The target is a bacterial DUF3293 domain-containing protein.

Target sequence: MPGKVDHGGRASPSVDEWRRWHHETVSDTDPLFAVYEGALVTAQDPANGEWVDPSFECLARTDVAAVLTAYNPGSERRSWAQNEAANAQLRDVLQAAYTDVWQADGFSPDGTWREPGWLVWGMPVDVAVAIAADFRQIAIYYYDTHGVRSVVACSPGDASTA

Starting antibody Fv, numbered sequentially along each chain: VH: QVQLQESGPGLVKPSETLSLTCTVSGSPFIFLDWHWVRQPPGKGLEGLGVIQLNGRTYYNSALMSRVTISKDNSKSQVSLKMSSLTAADTAVYYCAREISKYAMDVWGQGTTVTVSS VL: DIQMTQSPSSLSASLGDRVTISCSASQGIEKDLNWYQQKPDGTVKLLIYYASNLESGVPSRFSGSGSGTDYTLTISSLQPEDIATYYCQQSYSNPFTFGGGTKLEIK

Structure prediction before any mutation:
């Protein structure tokens, strides 16, 4: 459903500047990295339906995670139906290789911007980048075993990395 | 509470350039797309264009040679410039935010611009 | 740019009437069609997005339907506060474009 906001309740309802708790630095070569750096991300544990912060969950599990989306390939706007179909194709690709795939959401603190995707446990960063690039994405979220989130460029020659 | 407030001159002369600013508060500015829409007296709404979160712009094809939309993320401001004004550009000018519903859910109150010699 | 044709341009109806407003696009727009209400004071509100989804706070007497090129806004039982001009808008491709508007008056 386009525009749904119901599971990012840990975010402050403050103005744009509040997102600074994620990052202050914006790459001047691609303004989308500032959007991704400022976004909140949650994923839904299929065992109990709870939406969790992957940073906390990665630390608790001592595991890595990648968060990928197929929305708006090439940074071109698509209809809701086209984006949902592309995301379903991405889910099928991920599930063919990994059993531990969770529903995920990236969203602005107030939820007015939202981009659904998938969290995949244990996926190496280079594999995640390659899959996302096949879906014409410019970046992914990647979480290390200490729960540190990074925005990782899918085209290293063209994009600034934080 | 989200507020969009247009500001700029109310009266401008023909052949001059209109410059309007929309100041946004209570909204995550960098995440969203920002539109300018105008309404001439007694007429309907006419979209002028949009600046998207990634900085890409799209303009009404009838006006694209005269219209520039820009934004300043640090000030949460979106701006409209329209050159070579004529009396036909007299209108109320609105800014509006576009959210992930692909819809303009919050609009400014509008600012009246009169083009007259 | 996608052209949006809206009919009727004006409409007069009695309280309690069922009101239907039509909107036609110059090409298929895959339900990327919004409806807005502009009150006489100039304020604009989103009513319906994606052809049929009611925006939060919009009364249930409003509904939208359609597919392809043809879309409809319906008010099931007209109320005094529904005096306004109604606009459809395609959001399928930029630049977004509006219909010509339907001015609704109550007899």
């Amino acid at each position: 459903m386009p525009g749904k906001v119901d599971h990012g309740g840990r975010a402050s309802p403050s103005v744009d500047e509040w997102r600074r708790w994620h990052h202050e630095t914006v790459s001047d070569t691609d303004p989308l990295f500032a959007v991704y750096e400022g976004a909140l991300v949650t994923a839904q544990d299929p065992a109990n339906g709870e939406w969790v912060d992957p940073s906390f969950e990665c630390l608790a599990r001592t595991d890595v995670a990648a968060v990928l989306t197929a929305y708006n390939p090439g940074s071109e706007r698509r209809s809701w139906a086209q984006n949902e179909a592309a995301n379903a194709q991405l889910r099928d690709v991920l599930q063919a290789a990994y059993t531990d795939v969770w529903q995920a959401d990236g969203f602005s603190p107030d939820g007015t911007w939202r981009e659904p995707g998938w969290l995949v446990w244990g996926m190496p960063v280079d594999v995640a980048v390659a899959i996302a690039a096949d879906f014409r994405q410019i970046a992914i979220y990647y979480y290390d075993t200490h729960g540190v989130r990074s925005v990782v460029a899918c085209s290293p020659g063209d994009a600034s990395t934080a | 509470q989200v507020q969009l407030q247009e500001s700029g001159p109310g009266l401008v002369k023909p052949s001059e350039t209109l410059s309007l600013t929309c100041t946004v508060s209570g909204s995550p500015f960098i995440f969203l797309d920002w539109h300018w829409v105008r309404q001439p007296p007694g007429k309907g709404l006419e979209g002028l264009g949009v600046i998207q979160l990634n900085g890409r712009t799209y303009y009404n094809s009838a006006l694209m040679s005269r219209v520039t939309i820009s934004k300043d993320n640090s000030k949460s401001q979106v701006s409209l410039k329209m050159s070579s004004l004529t009396a036909a550009d007299t209108a109320v000018y609105y800014c509006a935010r576009e959210i992930s519903k692909y819809a303009m859910d919050v609009w400014g109150q509008g600012t009246t611009v009169t083009v007259s010699s | 740019d996608i052209q949006m044709t809206q009919s009727p341009s004006s409409l007069s109806a009695s309280l309690g009437d069922r009101v239907t407003i039509s909107c036609s696009a110059s090409q298929g727009i895959e339900k990327d069609l919004n409806w807005y209400q502009q009150k006489p004071d100039g304020t604009v509100k989103l009513l319906i997005y994606y052809a049929s989804n009611l925006e939060s706070g919009v009364p249930s007497r409003f509904s939208g339907s359609g597919s392809g090129t043809d879309y409809t806004l319906t008010i099931s039982s007209l109320q005094p506060e529904d005096i306004a001009t109604y606009y459809c808008q395609q959001s399928y491709s930029n630049p977004f474009t509006f219909g010509g508007g339907t001015k609704l008056e109550i007899k």

All structures and binding effects described here are predicted by computation, not measured.

The first candidate combines heavy Gly26Tyr, heavy Arg97Met and light Phe96Tyr. Heavy Gly26 has no stable target contact, heavy Arg97 grazes target Asp110 and Thr112, and light Phe96 rests against target Arg77. It is predicted to bind far worse than the starting design, which remains the template, the best design so far. No reliable bound structure emerges, so the loss cannot be traced to a contact.

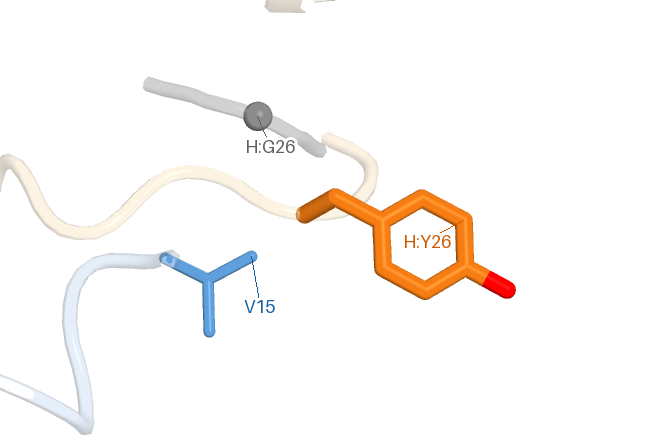
Heavy Gly26Tyr is overlaid on the template's pose with target Val15, the old side chain in gray, the new in orange and the target in blue. These views use one predicted model apiece and draw its polar contacts as dashes; the description keeps to bonds found in a majority of the models.

The next candidate carries heavy Ser27Lys and Ile99Leu with light Tyr49Phe and Asn94Trp. Heavy Ile99 lies against target Thr112 and light Asn94 brushes target Arg77, while the other two make no lasting contact. It ranks far lower, and its placement is uncertain. Tryptophan may be too bulky beside target Arg77, though that change is not tested alone.

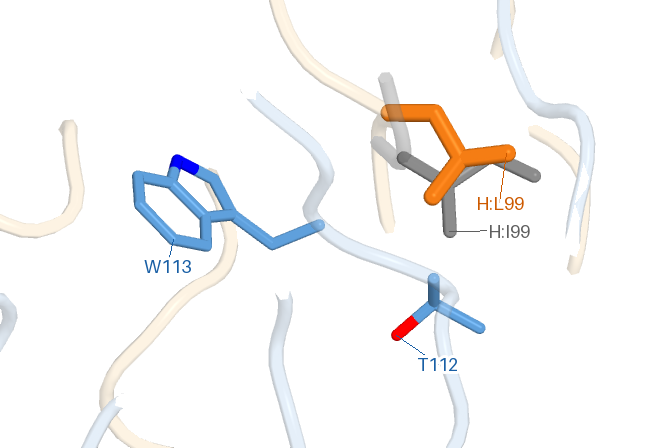
Heavy Ile99Leu is overlaid on the template's pose with target Thr112 and Trp113.

Heavy Phe31Ile, Ser100Tyr and Tyr102Trp come with light Phe96Tyr. Heavy Phe31 covers target Val35, Gly38, Ala39, Ser108, Pro109 and Trp113. In CDR-H3, Ser100 touches target Trp113 and hydrogen-bonds to the target backbone at Thr112 and Arg114. Heavy Tyr102 meets target Arg77 and Ser79 and hydrogen-bonds to target Asn83 and the Arg78 backbone. This candidate underperforms badly in silico, with no dependable pose. One plausible cause is that tyrosine cannot fit where serine approaches the target backbone so closely.

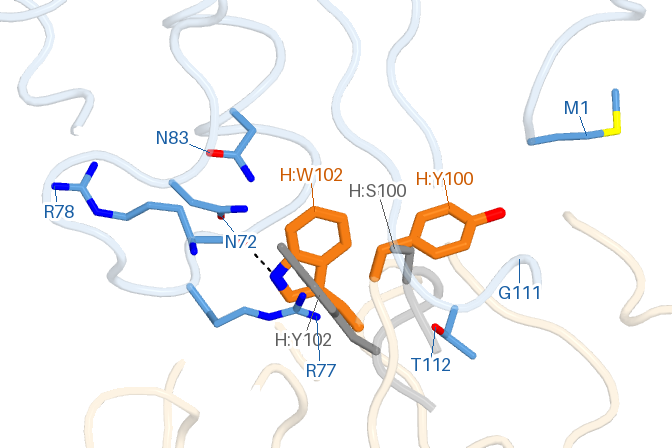
Heavy Tyr102Trp and Ser100Tyr appear with target Arg77, Arg78, Asn83 and Thr112.

Another candidate makes heavy Pro28Ser, Ile30Leu and Ile99Asn. In CDR-H1, Pro28 sits against target Ser108 and Asp110, and Ile30 against target Val35; heavy Ile99 touches target Thr112. Predicted binding is far worse, and the new contacts cannot be read with confidence. Replacing both isoleucines may undo close nonpolar packing in two loops at once.

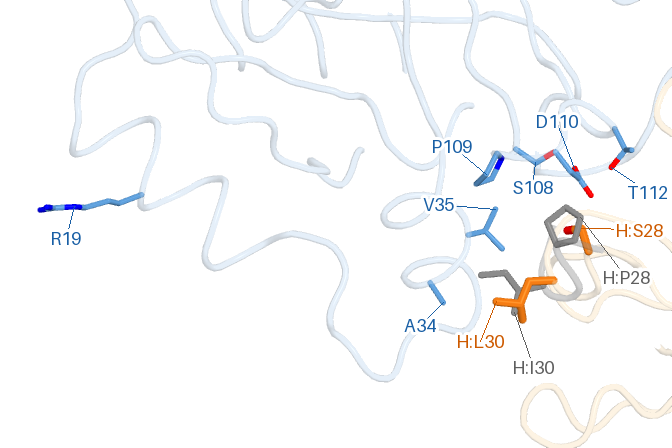
Heavy Pro28Ser and Ile30Leu are shown with target Val35, Ser108 and Asp110.

Heavy Ile30Met, Phe31Leu and Asp33Val all fall in CDR-H1. The first two original residues share target Val35, and heavy Asp33 just reaches target Arg77. The candidate ranks far below the template and finds no convincing pose. Leucine may cover the patch around target Trp113 less fully than a ring, and valine removes a negative charge near the arginine.

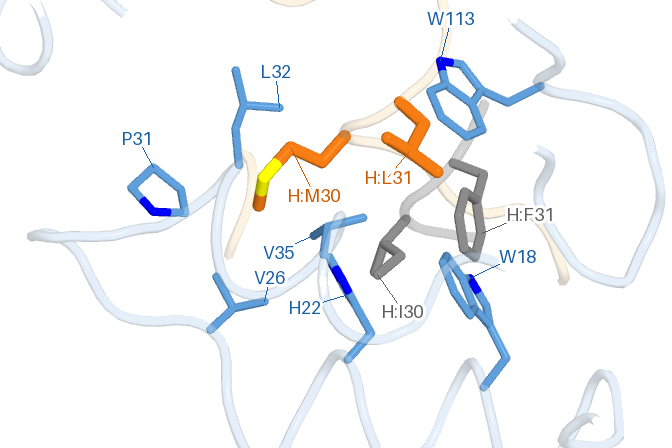
Heavy Phe31Leu and Ile30Met are drawn with target Leu32, Val35 and Trp113.

On the light chain, a candidate joins Tyr49Asn, Tyr50Asn and Phe96Ile. Framework Tyr49 has no stable contact, Tyr50 in CDR-L2 leans on target Trp80, and Phe96 in CDR-L3 meets target Arg77. It is predicted to bind much worse. Its pose is unresolved, but a small polar asparagine is probably a poor replacement for a ring against tryptophan.

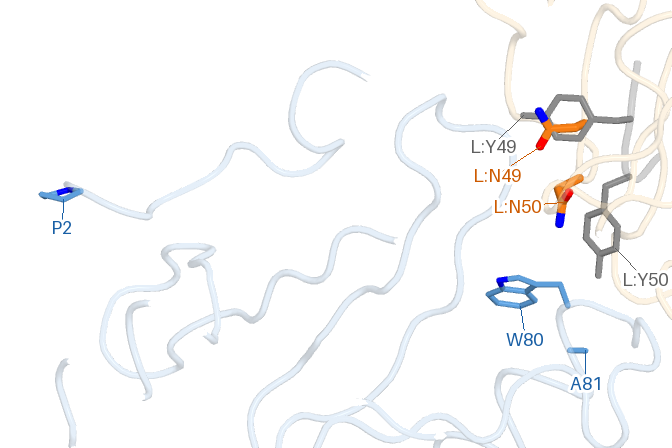
Light Tyr50Asn and Tyr49Asn appear with target Trp80 and Ala81.

Next come heavy Phe29Ile, Phe31Pro and Ser100Pro with light Asn94Asp. Heavy Phe29 makes no regular contact, heavy Phe31 and Ser100 both touch target Trp113, and light Asn94 skims target Arg77. In silico, the combination underperforms by a wide margin and yields no trustworthy complex. Proline restricts the backbone and lacks an amide hydrogen, so it could distort both heavy loops and break the backbone pairing with target Thr112.

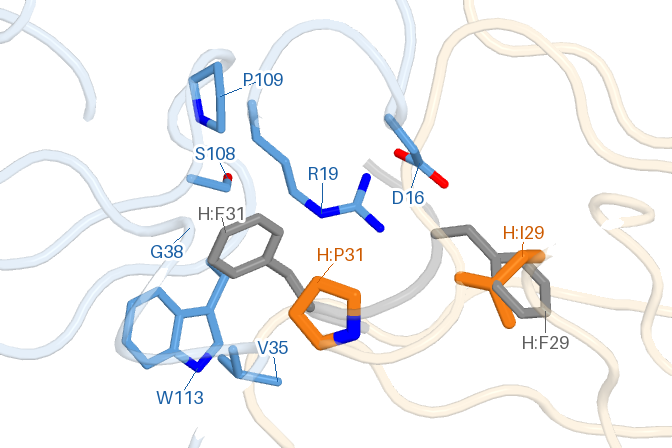
Heavy Phe31Pro and Phe29Ile are overlaid on the template's pose with target Val35, Pro109 and Trp113.

Heavy Pro28Ala, Asp33Ser and Glu98Gln form the following candidate. Heavy Pro28 touches target Ser108 and Asp110, while heavy Glu98 forms a salt bridge with target Arg77, with heavy Asp33 close by. It ranks far lower, without a settled binding mode. Removing two acidic groups near that arginine is a likely cause, although the proline substitution may contribute.

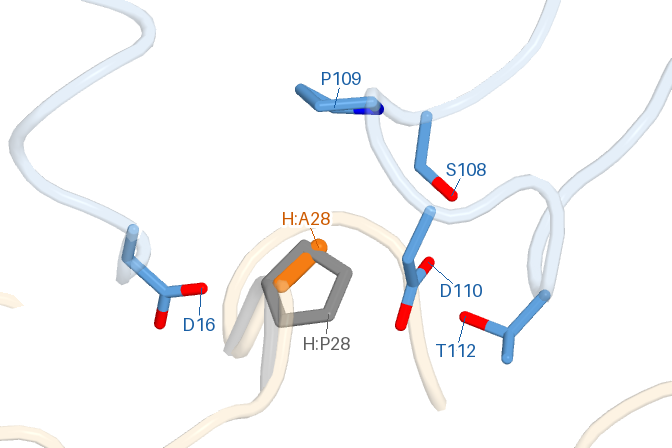
Heavy Pro28Ala is overlaid on the template's pose with target Ser108, Pro109 and Asp110.

Heavy Ser27Tyr, Pro28Tyr and Phe29Trp alter consecutive CDR-H1 residues, of which only Pro28 consistently meets the target, at Ser108 and Asp110. Far worse binding is predicted, with no reliable geometry. Three large aromatics in a row may reshape the loop that presents heavy Ile30 and Phe31.

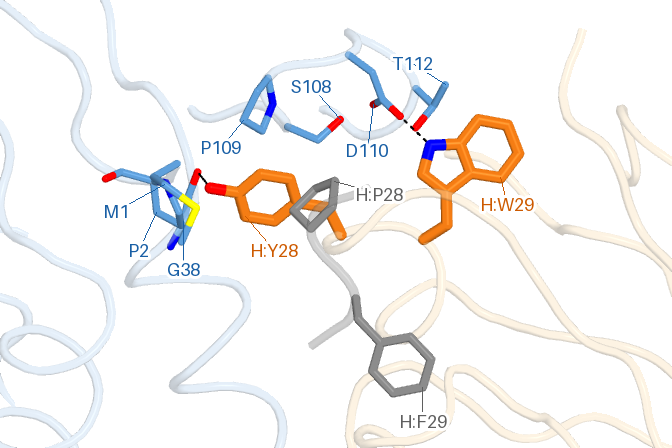
Heavy Pro28Tyr and Phe29Trp are shown with target Ser108, Pro109 and Asp110.

A further candidate combines heavy Phe31Trp, Leu32Asn and Tyr102Gln. Heavy Phe31 covers the patch between target Val35 and Trp113, heavy Leu32 touches target Thr112 and Trp113, and heavy Tyr102 engages target Arg77 through Ser79, plus Asn83. It is predicted to bind better and becomes the template. Heavy Trp31 keeps the whole patch and, in this model, reaches target Tyr36. Heavy Asn32 trades packing for a hydrogen bond to target Thr112. Heavy Gln102 retains target Arg77 and the bond to the Arg78 backbone but gives up Ser79 and Asn83. A broader ring and a polar partner for the threonine may outweigh those losses, though no substitution can take sole credit.

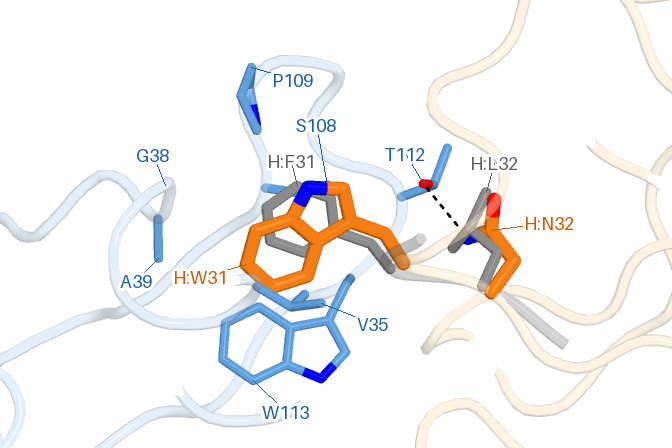
Heavy Phe31Trp and Leu32Asn appear with target Val35, Pro109, Thr112 and Trp113.

On this template, the next substitutions are heavy Pro28Ser, Tyr58Ala and Lys101Thr. Heavy Pro28 rests on target Asp110, while heavy Tyr58 and Lys101 only graze target Glu76 and Trp80, respectively. The candidate outperforms the template in silico, and all three changes carry forward. Heavy Ser28 hydrogen-bonds through its backbone to target Asp110, and heavy Ala58 and Thr101 make no stable contact. Heavy Arg56 gains a hydrogen bond to the target Ser75 backbone, perhaps because removing the nearby tyrosine gives it room. Pro28Ser also appeared in an earlier losing set, which now casts more suspicion on the isoleucine substitutions there.

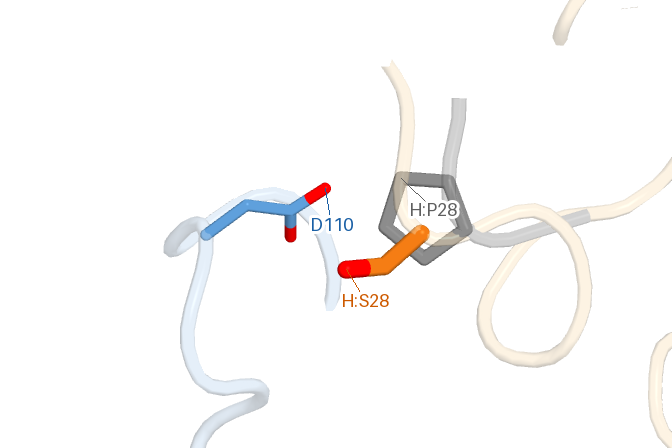
Heavy Pro28Ser is drawn with target Asp110.

Heavy Ile30Trp and Asn32Gly are then paired with light Tyr49Phe. Heavy Ile30 touches target Val35, heavy Asn32 bonds to target Thr112, and light Tyr49 has no steady partner. This candidate ranks far lower and cannot be placed reliably. Glycine has no side chain to offer the threonine, and tryptophan may crowd the valine.

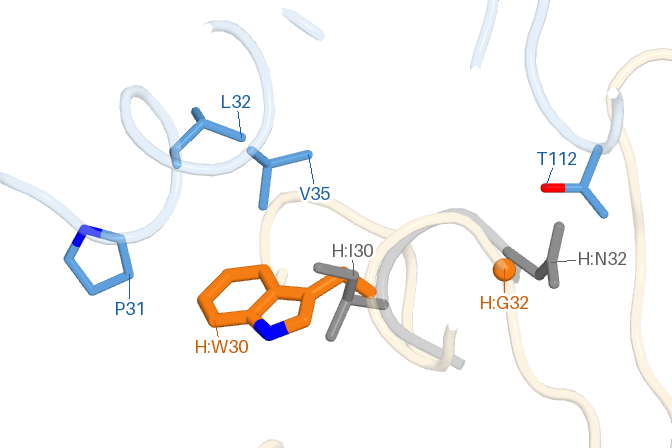
Heavy Ile30Trp and Asn32Gly are shown with target Leu32, Val35 and Thr112.

Another candidate carries heavy Trp31Phe, Gln52Leu and Thr101Asn. Heavy Trp31 spans the patch from target Val35 to Trp113, heavy Gln52 brushes target Arg77, and heavy Thr101 has no lasting contact. It is predicted to bind worse, so the template stands. Heavy Phe31 touches the same residues as the tryptophan, heavy Leu52 has no stable partner, and heavy Asn101 meets target Pro2. Heavy Ser28 and Leu53 even gain contacts with target Asp110 and Val35, respectively. The contacts do not explain the drop, though a smaller ring or lost polarity near target Arg77 might.

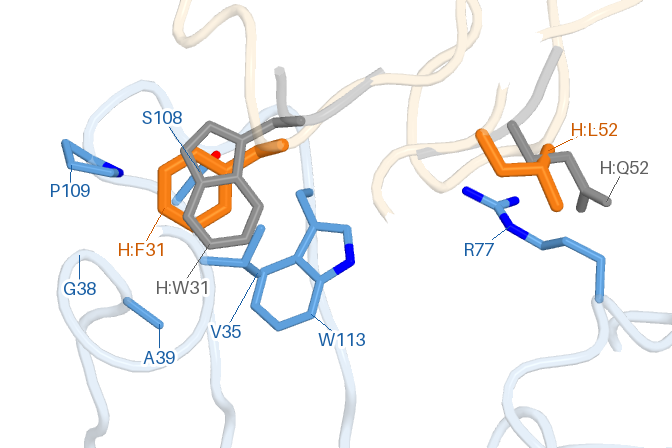
Heavy Trp31Phe and Gln52Leu appear with target Val35, Arg77, Pro109 and Trp113.

Heavy Ser28Pro and Thr101Lys, both reversions, accompany heavy Asn54Ser and light Phe96Leu. Heavy Ser28 bonds to target Asp110, heavy Thr101 is unengaged, and light Phe96 lies against target Arg77. In CDR-H2, Asn54 touches target Leu32 and bonds to the target Ser75 backbone. The candidate ranks higher and takes over as the template. Heavy Pro28 again rests on target Asp110, light Leu96 keeps target Arg77, and heavy Lys101 has no stable contact. Heavy Ser54 only skims the target, and the bonds from heavy positions 54 and 56 to target Ser75 disappear. Light Asp32 gains a hydrogen bond to the target Trp80 backbone. The light chain may settle more favorably, but this mixed exchange singles out no cause.

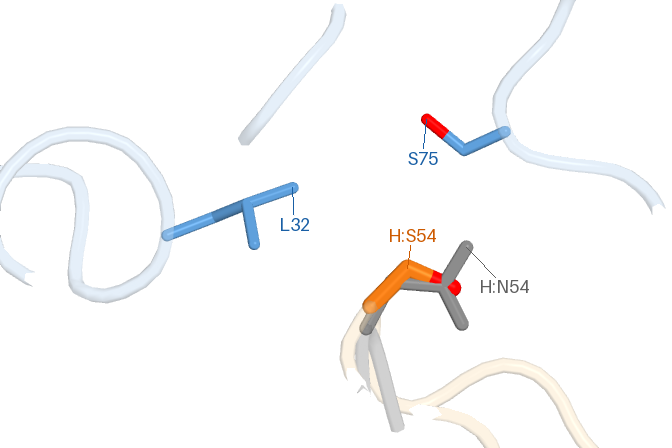
Heavy Asn54Ser is drawn with target Leu32 and Ser75.

Heavy Ile30Pro and Ile99Leu come with light Ser91Tyr. The isoleucines touch target Val35 and Thr112, respectively, and the light Ser91 backbone hydrogen-bonds to target Arg77. The candidate underperforms severely in silico, with no credible pose, and is not kept. Proline may bend CDR-H1, leucine may fit differently against the threonine, or tyrosine may crowd the arginine.

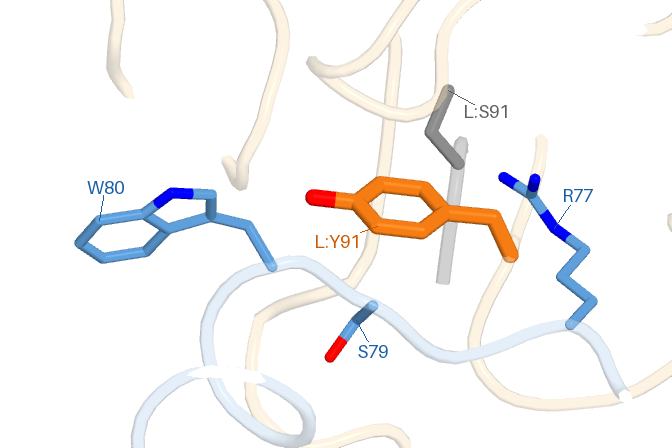
Light Ser91Tyr is shown with target Arg77, Ser79 and Trp80.

The best design overall is the standing template, which is predicted to bind far better than the start. It carries heavy Phe31Trp, Leu32Asn, Asn54Ser, Tyr58Ala and Tyr102Gln, with light Phe96Leu.

Final sequence: VH: QVQLQESGPGLVKPSETLSLTCTVSGSPFIWNDWHWVRQPPGKGLEGLGVIQLSGRTAYNSALMSRVTISKDNSKSQVSLKMSSLTAADTAVYYCAREISKQAMDVWGQGTTVTVSS VL: DIQMTQSPSSLSASLGDRVTISCSASQGIEKDLNWYQQKPDGTVKLLIYYASNLESGVPSRFSGSGSGTDYTLTISSLQPEDIATYYCQQSYSNPLTFGGGTKLEIK

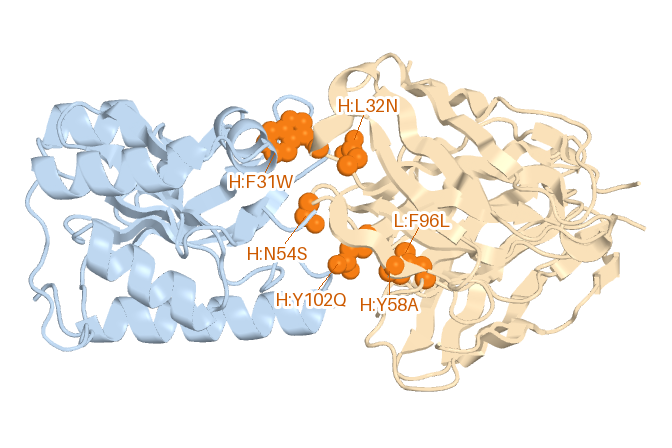
The whole final complex shows the target in pale blue, the binder in pale orange and the side chains that differ from the start as orange spheres.

The predictions favor a binder that holds two regions of this target. At the first, around target Val35, Pro109, Thr112 and Trp113, they favor a large aromatic at heavy 31, with tryptophan and a hydrogen-bonding heavy Asn32 in the best designs. Heavy Ile30, Leu53 and Ile99 supply nonpolar packing, and the small heavy Ser100 pairs with the target backbone.

At the second, from target Glu76 to Trp80, the favored design uses complementary charges: heavy Glu98 for target Arg77 and heavy Arg56 for target Glu76. Heavy Gln102 and light Glu30, Asp32 and Ser91 add hydrogen bonds, light Tyr50 sets a ring against target Trp80, and leucine suffices at light 96.

Heavy 28, 54, 58 and 101 accept some variation. The predictions disfavor candidates that remove the ring at heavy 31, replace heavy Ile30 or Ile99, put tyrosine or proline at heavy 100, or neutralize the acids near target Arg77. Because every substitution comes in a group, these preferences are inferences from combinations.